Target, a transcobalamin-like C-terminal domain-containing protein from Bacilli (possibly one domain of it): MKKWLFLMSASATLVACGTEATETAESINQANDLIEVTINVAVDGETIEDGSITSNVEEDAVLFDVMEASFDVEDEDGFITAINGYEQDEDANKYWLFDLNGEMAPVGAQDLELSDGDVVDFNLEELE

Starting nanobody (VHH): QVKLQESGGGLVQPGESLTLSCAVSVRNLKYYKSGWYRQAPGKQREMVASIFPGGSTKYLDSVKGRFTVSRDNTKNTVKLQMNSLKPEDTAIYYCNALPLWSRRHGDYWGQGTQVTVSS

The two are predicted to dock like this:
Amino acid sequence: MKKWLFLMSASATLVACGTEATETAESINQANDLIEVTINVAVDGETIEDGSITSNVEEDAVLFDVMEASFDVEDEDGFITAINGYEQDEDANKYWLFDLNGEMAPVGAQDLELSDGDVVDFNLEELE
Amino acid sequence: QVKLQESGGGLVQPGESLTLSCAVSVRNLKYYKSGWYRQAPGKQREMVASIFPGGSTKYLDSVKGRFTVSRDNTKNTVKLQMNSLKPEDTAIYYCNALPLWSRRHGDYWGQGTQVTVSS
């Protein structure tokens, strides 16, 4: 328990109520304008191992940068060609495509600035 | 925003040829699936020819062997060579491009160019 180790360092820390929570929460909030985003990565509709994450990132973080920070990503000019060793297959017309909040992404990953609560779904799938 | 501009349409006799051209305002057309659709009066728009980012092509069965789609990634142009034209090929032809990042269709379309084959 991360909270546990912190709690055991002071005699009243385990049950301490407003003081430690207020200090920690205020310091974190003052230091960062973080947003929460969810990224799911699948191959042919099946989520890969370690393919679903929820991450706290800076406000207006760019999707491509978040992908590079969160997964083993390969790209050409900002167009993702592999995620965690799953490579595109040009002969089979299979490519890494994504949705933003269940809808068409308006721009590519290198140009997409994220908002709080965004859900991004990547899928390696055949391009019709 | 992606802009597409078709050219090369016109009125021709059966058996003649036309070349359609489409200029695509993107940095690198290699990262788009692109091609040609057509729409005759009273019909739904249909795929005629597509060229995929990796260079493979697909054709509507009725044009296979007569039409050839090609692309020049240096000039960001997509072309449709139309040979042995028939009255049934009469339609407005639309260039399109699909960015490689999107799972859902939100294709960019040109304004279309008319091809009319006399009967």

Numbering is sequential along each chain, without an antibody scheme. The structures are model-generated, and every effect on binding is predicted from them, not measured.

The site is acidic, with exposed hydrophobic patches. Initially, the binder's CDR1 meets target Glu76, Asp77 and Phe79, while CDR2 meets target Asn93, Tyr95 and Leu127. CDR3 runs along the target strand containing Phe98 and Asp99.

## Variant 1

p.Trp101Lys scores below the starting design and is dropped. Binder Trp101 lies against target Phe79, Phe98, Val107 and Gly108. The lysine variant cannot be placed reliably, but a flexible, charged chain probably covers this nonpolar patch less well than an indole.

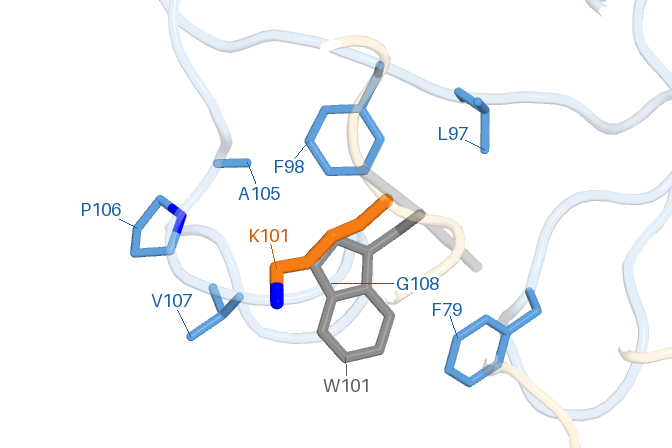
p.Trp101Lys, old side chain gray and new orange, with target Phe79, Phe98 and Val107 in blue. Each close-up shows one of several predicted models, with close polar atoms joined by dashes; the text goes by what most predictions agree on, which may be fewer bonds.

## Variant 2

p.Leu100Phe is predicted to weaken binding, so the starting design stays. Binder Leu100 rests on target Tyr95. No dependable pose emerges with phenylalanine, whose rigid ring may not fit that space.

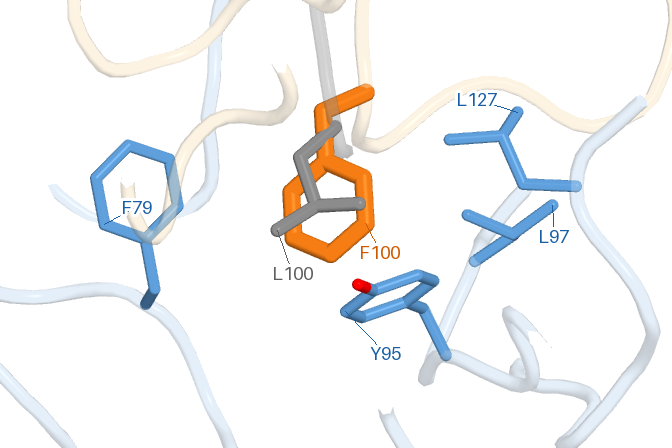
p.Leu100Phe beside target Phe79, Tyr95 and Leu97.

## Variant 3

p.Lys30Ile/p.Gly54Leu/p.Gly106Glu scores above the start and becomes the best design so far. Binder residue 30 trades a salt bridge with target Glu76 for packing against Glu76 and Phe79. Binder residue 54 loses its backbone hydrogen bond to target Tyr95, but now reaches target Glu76, Thr81 and Glu90. Binder Glu106 makes no lasting contact.

The pose shifts, and binder Lys33 lets go of the target's C-terminus. Added packing may explain the gain, though no change is isolated.

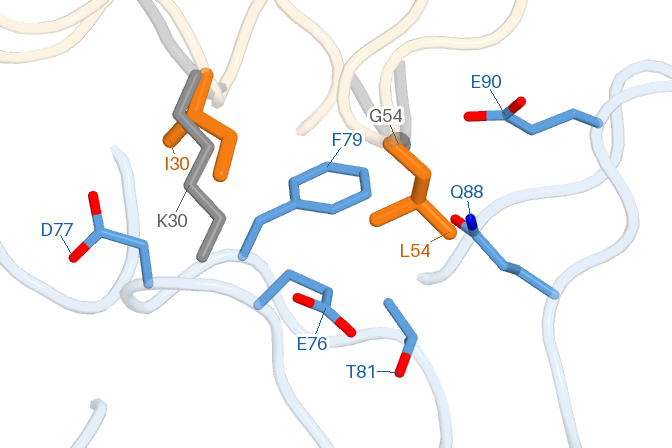
p.Gly54Leu and p.Lys30Ile near target Glu76, Phe79, Thr81 and Glu90, with the old binder overlaid on the new pose.

## Variant 4

p.Ser102Tyr scores far below the best design so far and is discarded. Binder Ser102 grazes target Leu97, Phe98, Asp99, Met104 and Ala105. The variant's placement is uncertain, but there is probably too little room for a ring.

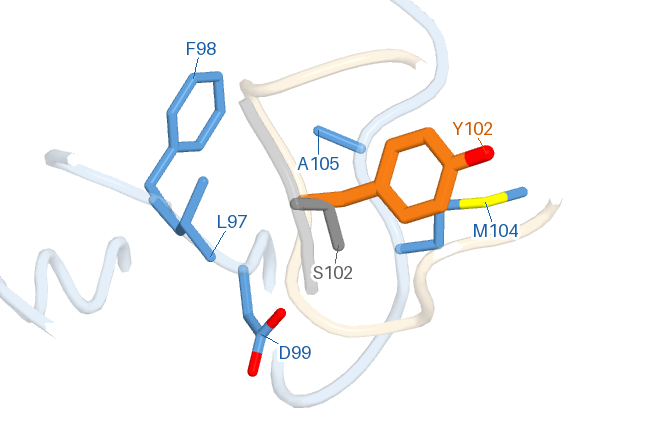
p.Ser102Tyr amid target Phe98, Asp99, Met104 and Ala105.

## Variant 5

p.Trp101Lys/p.Ser102Phe/p.Arg103Thr is predicted to diminish binding sharply and is not kept. It removes the indole covering target Phe98 and Val107, enlarges binder residue 102, and takes away the arginine paired with target Asp99 and Glu125. With no trustworthy pose and several changes, the loss cannot be apportioned.

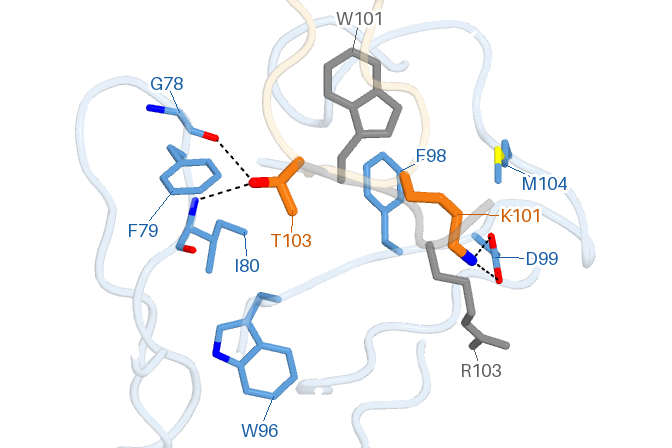
p.Trp101Lys and p.Arg103Thr with target Phe79, Phe98 and Asp99.

## Variant 6

With p.Lys33Leu, binding is predicted to strengthen, and the change is carried forward. In the shifted pose, neither side chain holds a steady contact with the target, so the contacts do not explain the gain.

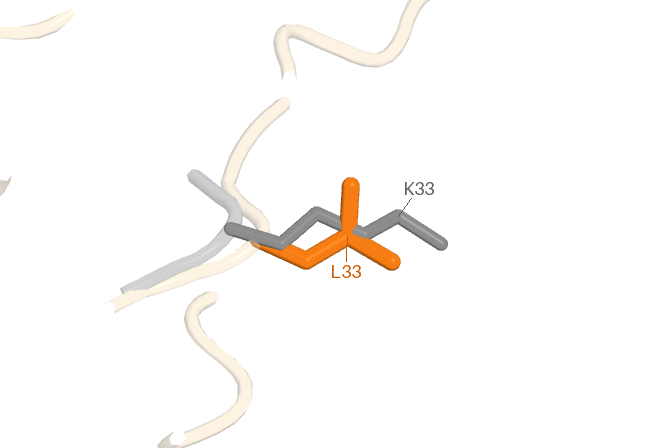
p.Lys33Leu, with no target residue near enough to draw.

## Variant 7

p.Tyr31Asp/p.Pro53Asp/p.Leu54Val/p.Arg104Asp scores far below variant 6, which stays. Binder Asp31 sits near target Asp111, and binder Asp53 near target Glu90. The shorter binder Val54 loses the packing against target Glu76 and Thr81, and binder residue 104 loses its salt bridge to target Asp99. Repulsion from the acidic surface is a likely contributor.

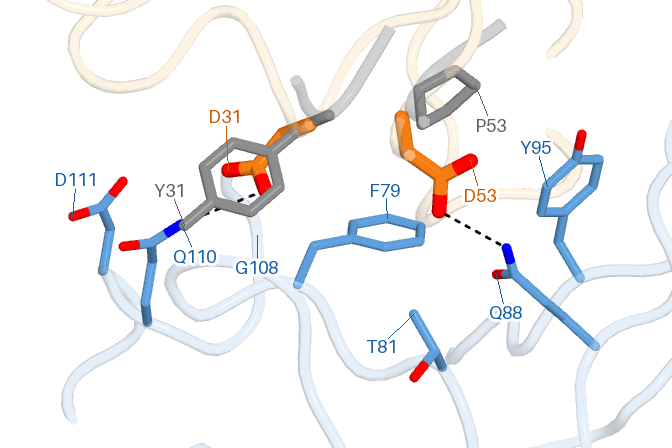
p.Tyr31Asp and p.Pro53Asp with target Phe79, Gln88, Gln110 and Asp111.

## Variant 8

p.Tyr31Leu/p.Phe52His/p.Ser56Phe/p.Arg104Val is predicted to weaken binding greatly and is set aside. Binder residue 31 loses hydrogen bonds to target Asp77 and Gln110, binder residue 56 its bond to target Glu90, and binder residue 104 its pairing with target Asp99. A new hydrogen bond from binder His52 to target Tyr95 apparently cannot compensate.

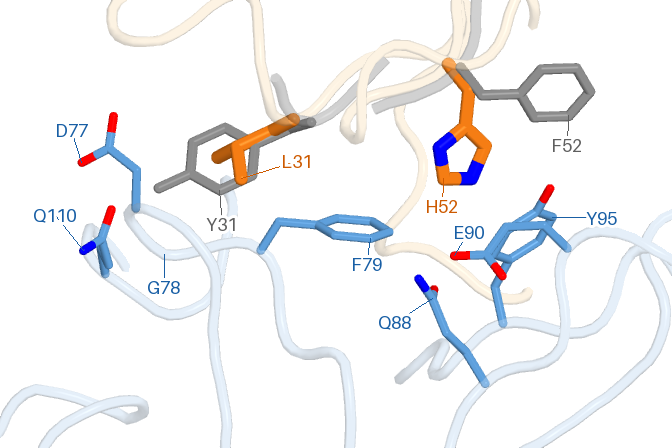
p.Tyr31Leu and p.Phe52His with target Asp77, Phe79, Glu90 and Tyr95.

## Variant 9

p.Phe52Ala scores far above variant 6 and replaces it. Binder residue 52 gives up target Tyr95 but still touches Glu90. The backbones of binder Gly55 and Ser56 now hydrogen-bond to that glutamate, replacing a bond from the serine's side chain. Removing the ring plausibly lets CDR2 settle around the carboxylate.

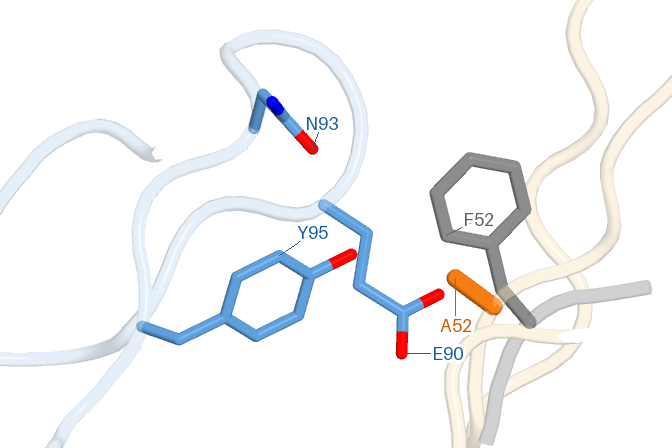
p.Phe52Ala beside target Glu90, Asn93 and Tyr95.

## Variant 10

p.Ile30Phe/p.Ser56Thr/p.Leu98Tyr/p.Ser102Ala is predicted to boost binding, making it the best design so far. Binder Phe30 keeps the packing against target Glu76 and Phe79, and binder Thr56 adds a side-chain hydrogen bond to target Glu90. Binder Tyr98 rests on target Leu127, which leucine only brushed.

Binder Ala102 gives up serine's hydrogen bonds, while neighbouring Arg103 regains backbone pairing with target Phe98. The gain belongs to the set as a whole.

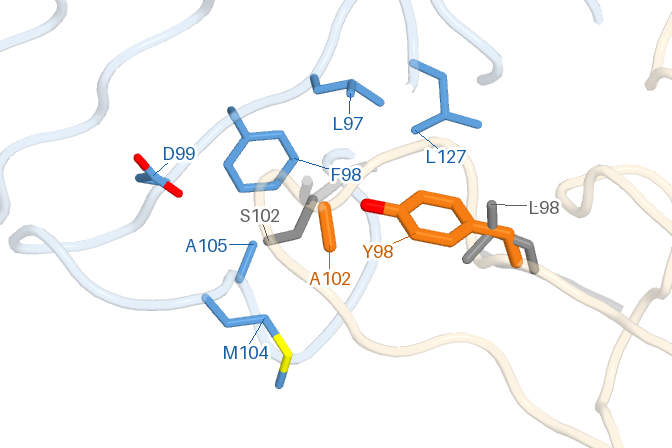
p.Ser102Ala and p.Leu98Tyr with target Phe98, Ala105 and Leu127.

## Variant 11

p.Arg103Ser scores about level with variant 10, and arginine is retained. Serine loses the packing and the salt bridges to target Asp99 and Glu125, yet hydrogen-bonds to Glu125 and preserves backbone pairing with target Phe98. The main chain may matter more than the charge here.

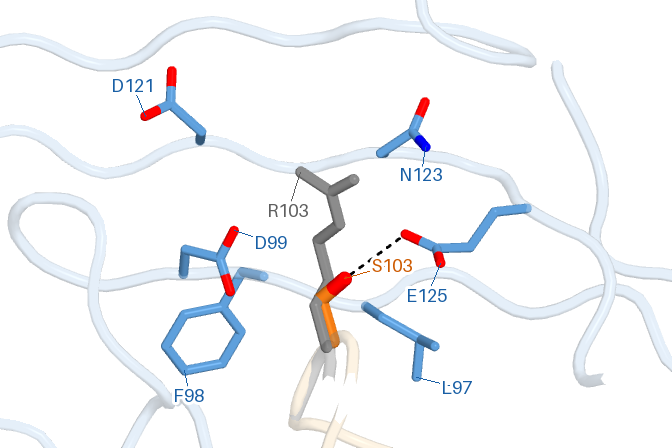
p.Arg103Ser near target Phe98, Asp99 and Glu125.

## Variant 12

p.Leu100Ile/p.Trp101Tyr/p.Arg103Gly/p.His105Phe scores far below the best design so far and is dropped. Binder Ile100 and Phe105 keep their predecessors' partners. Binder Tyr101 still packs but lacks tryptophan's hydrogen bonds to the backbone of target Ala105 and Val107, and binder Gly103 retains only backbone pairing. Those losses, perhaps with a more flexible loop, could account for the fall.

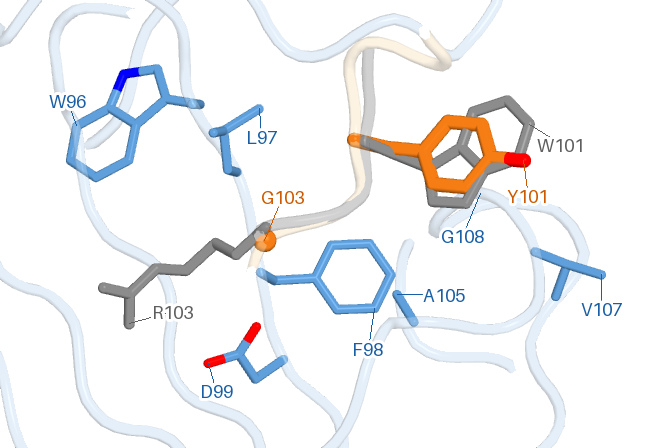
p.Trp101Tyr and p.Arg103Gly with target Phe98, Asp99, Ala105 and Val107.

## Variant 13

For p.Phe30Arg/p.Tyr98Gly/p.Trp101Tyr, binding is predicted to diminish steeply, so variant 10 stays. Binder Arg30 only skims target Glu76, Asp77 and Phe79, despite its complementary charge. Binder Gly98 loses target Leu127, and binder Tyr101 again lacks the indole's hydrogen bonds. Each loss may contribute.

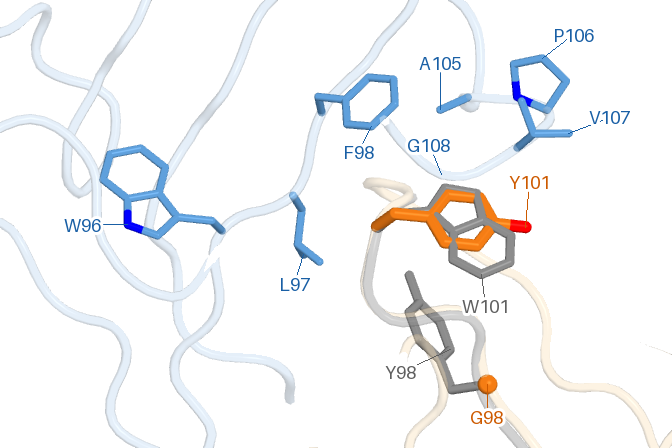
p.Trp101Tyr and p.Tyr98Gly with target Phe98, Ala105 and Val107.

## Variant 14

p.Pro53Leu scores far below variant 10 and is not adopted. Leucine still meets target Phe79 and adds a backbone hydrogen bond to target Glu90, but binder Phe30 slips from target Phe79 toward Asp77. These modest differences hardly explain so large a loss; proline's rigidity may help shape CDR2.

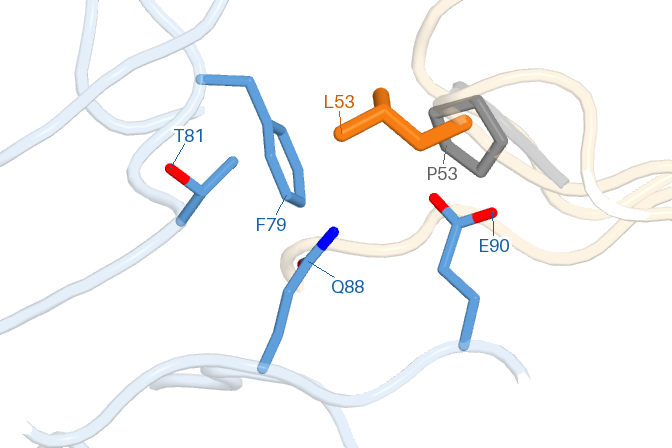
p.Pro53Leu beside target Phe79, Thr81 and Glu90.

## Variant 15

p.Leu33Tyr/p.Tyr98Lys/p.Trp101Leu is predicted to weaken binding severely and is discarded. It removes the rings lying on target Leu127 and Phe98, and adds bulk near target Asn93 and Tyr95. No reliable pose results, so lost aromatic packing is only a possible cause.

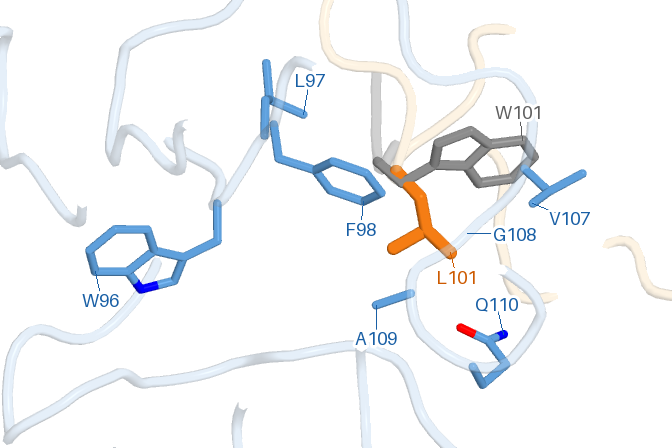
p.Trp101Leu near target Phe98, Val107 and Gly108, with the variant overlaid on the earlier pose.

## Variant 16

p.Tyr31Trp scores below the best design so far, and tyrosine stays. Both rings touch target Phe79 and hydrogen-bond to the backbone of target Asp77, but tryptophan packs against target Gln110 in place of Asp77. The larger ring may fit this loop less closely.

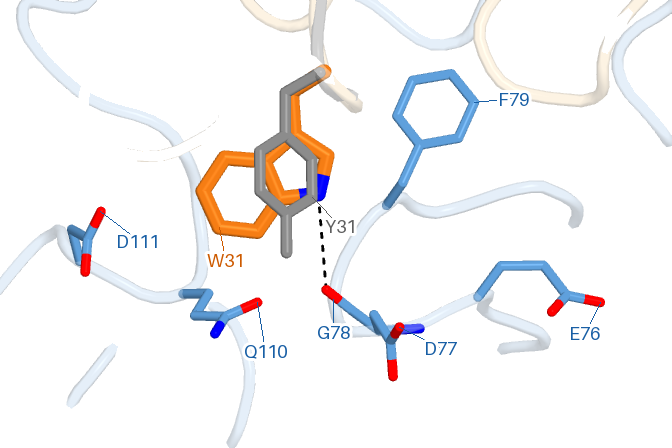
p.Tyr31Trp with target Asp77, Phe79 and Gln110.

## The resulting design

Variant 10 is the best overall, scoring far above the start with a confidently predicted interface. It carries p.Lys30Phe/p.Lys33Leu/p.Phe52Ala/p.Gly54Leu/p.Ser56Thr/p.Leu98Tyr/p.Ser102Ala/p.Gly106Glu.

Final sequence: QVKLQESGGGLVQPGESLTLSCAVSVRNLFYYLSGWYRQAPGKQREMVASIAPLGTTKYLDSVKGRFTVSRDNTKNTVKLQMNSLKPEDTAIYYCNAYPLWARRHEDYWGQGTQVTVSS

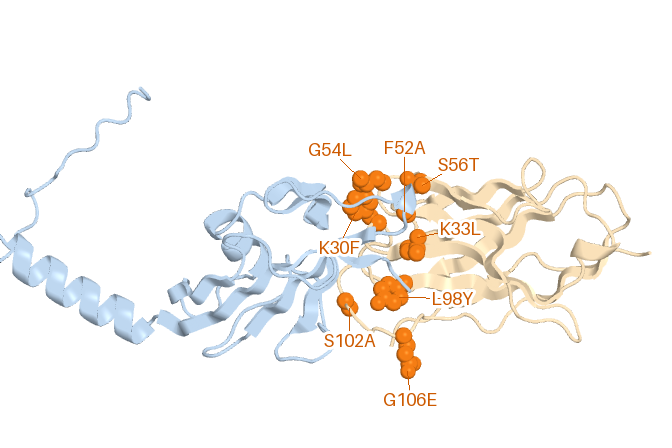
The final complex, target pale blue and binder pale orange, with side chains that differ from the start as orange spheres.

In CDR3, the predictions favor backbone pairing with target Phe98 through binder positions 101 and 103. Tryptophan suits 101, supplying both packing and hydrogen bonding, with leucine before it and a small residue after it. Position 103 accepts arginine or serine.

Around target Phe79, they favor binder Tyr31 and Pro53, and beside target Glu90, a small binder Ala52. Hydrophobic side chains at binder positions 30 and 54, Thr56, and Tyr98 over target Leu127 also appear suitable, though each arrives with other changes.

The predictions disfavor replacing binder Trp101 or Pro53, placing rings at 100 or 102, and adding carboxylates near the target's acidic residues. Despite that acidity, close fit and hydrogen bonds involving the backbone appear to matter more than positive charge alone.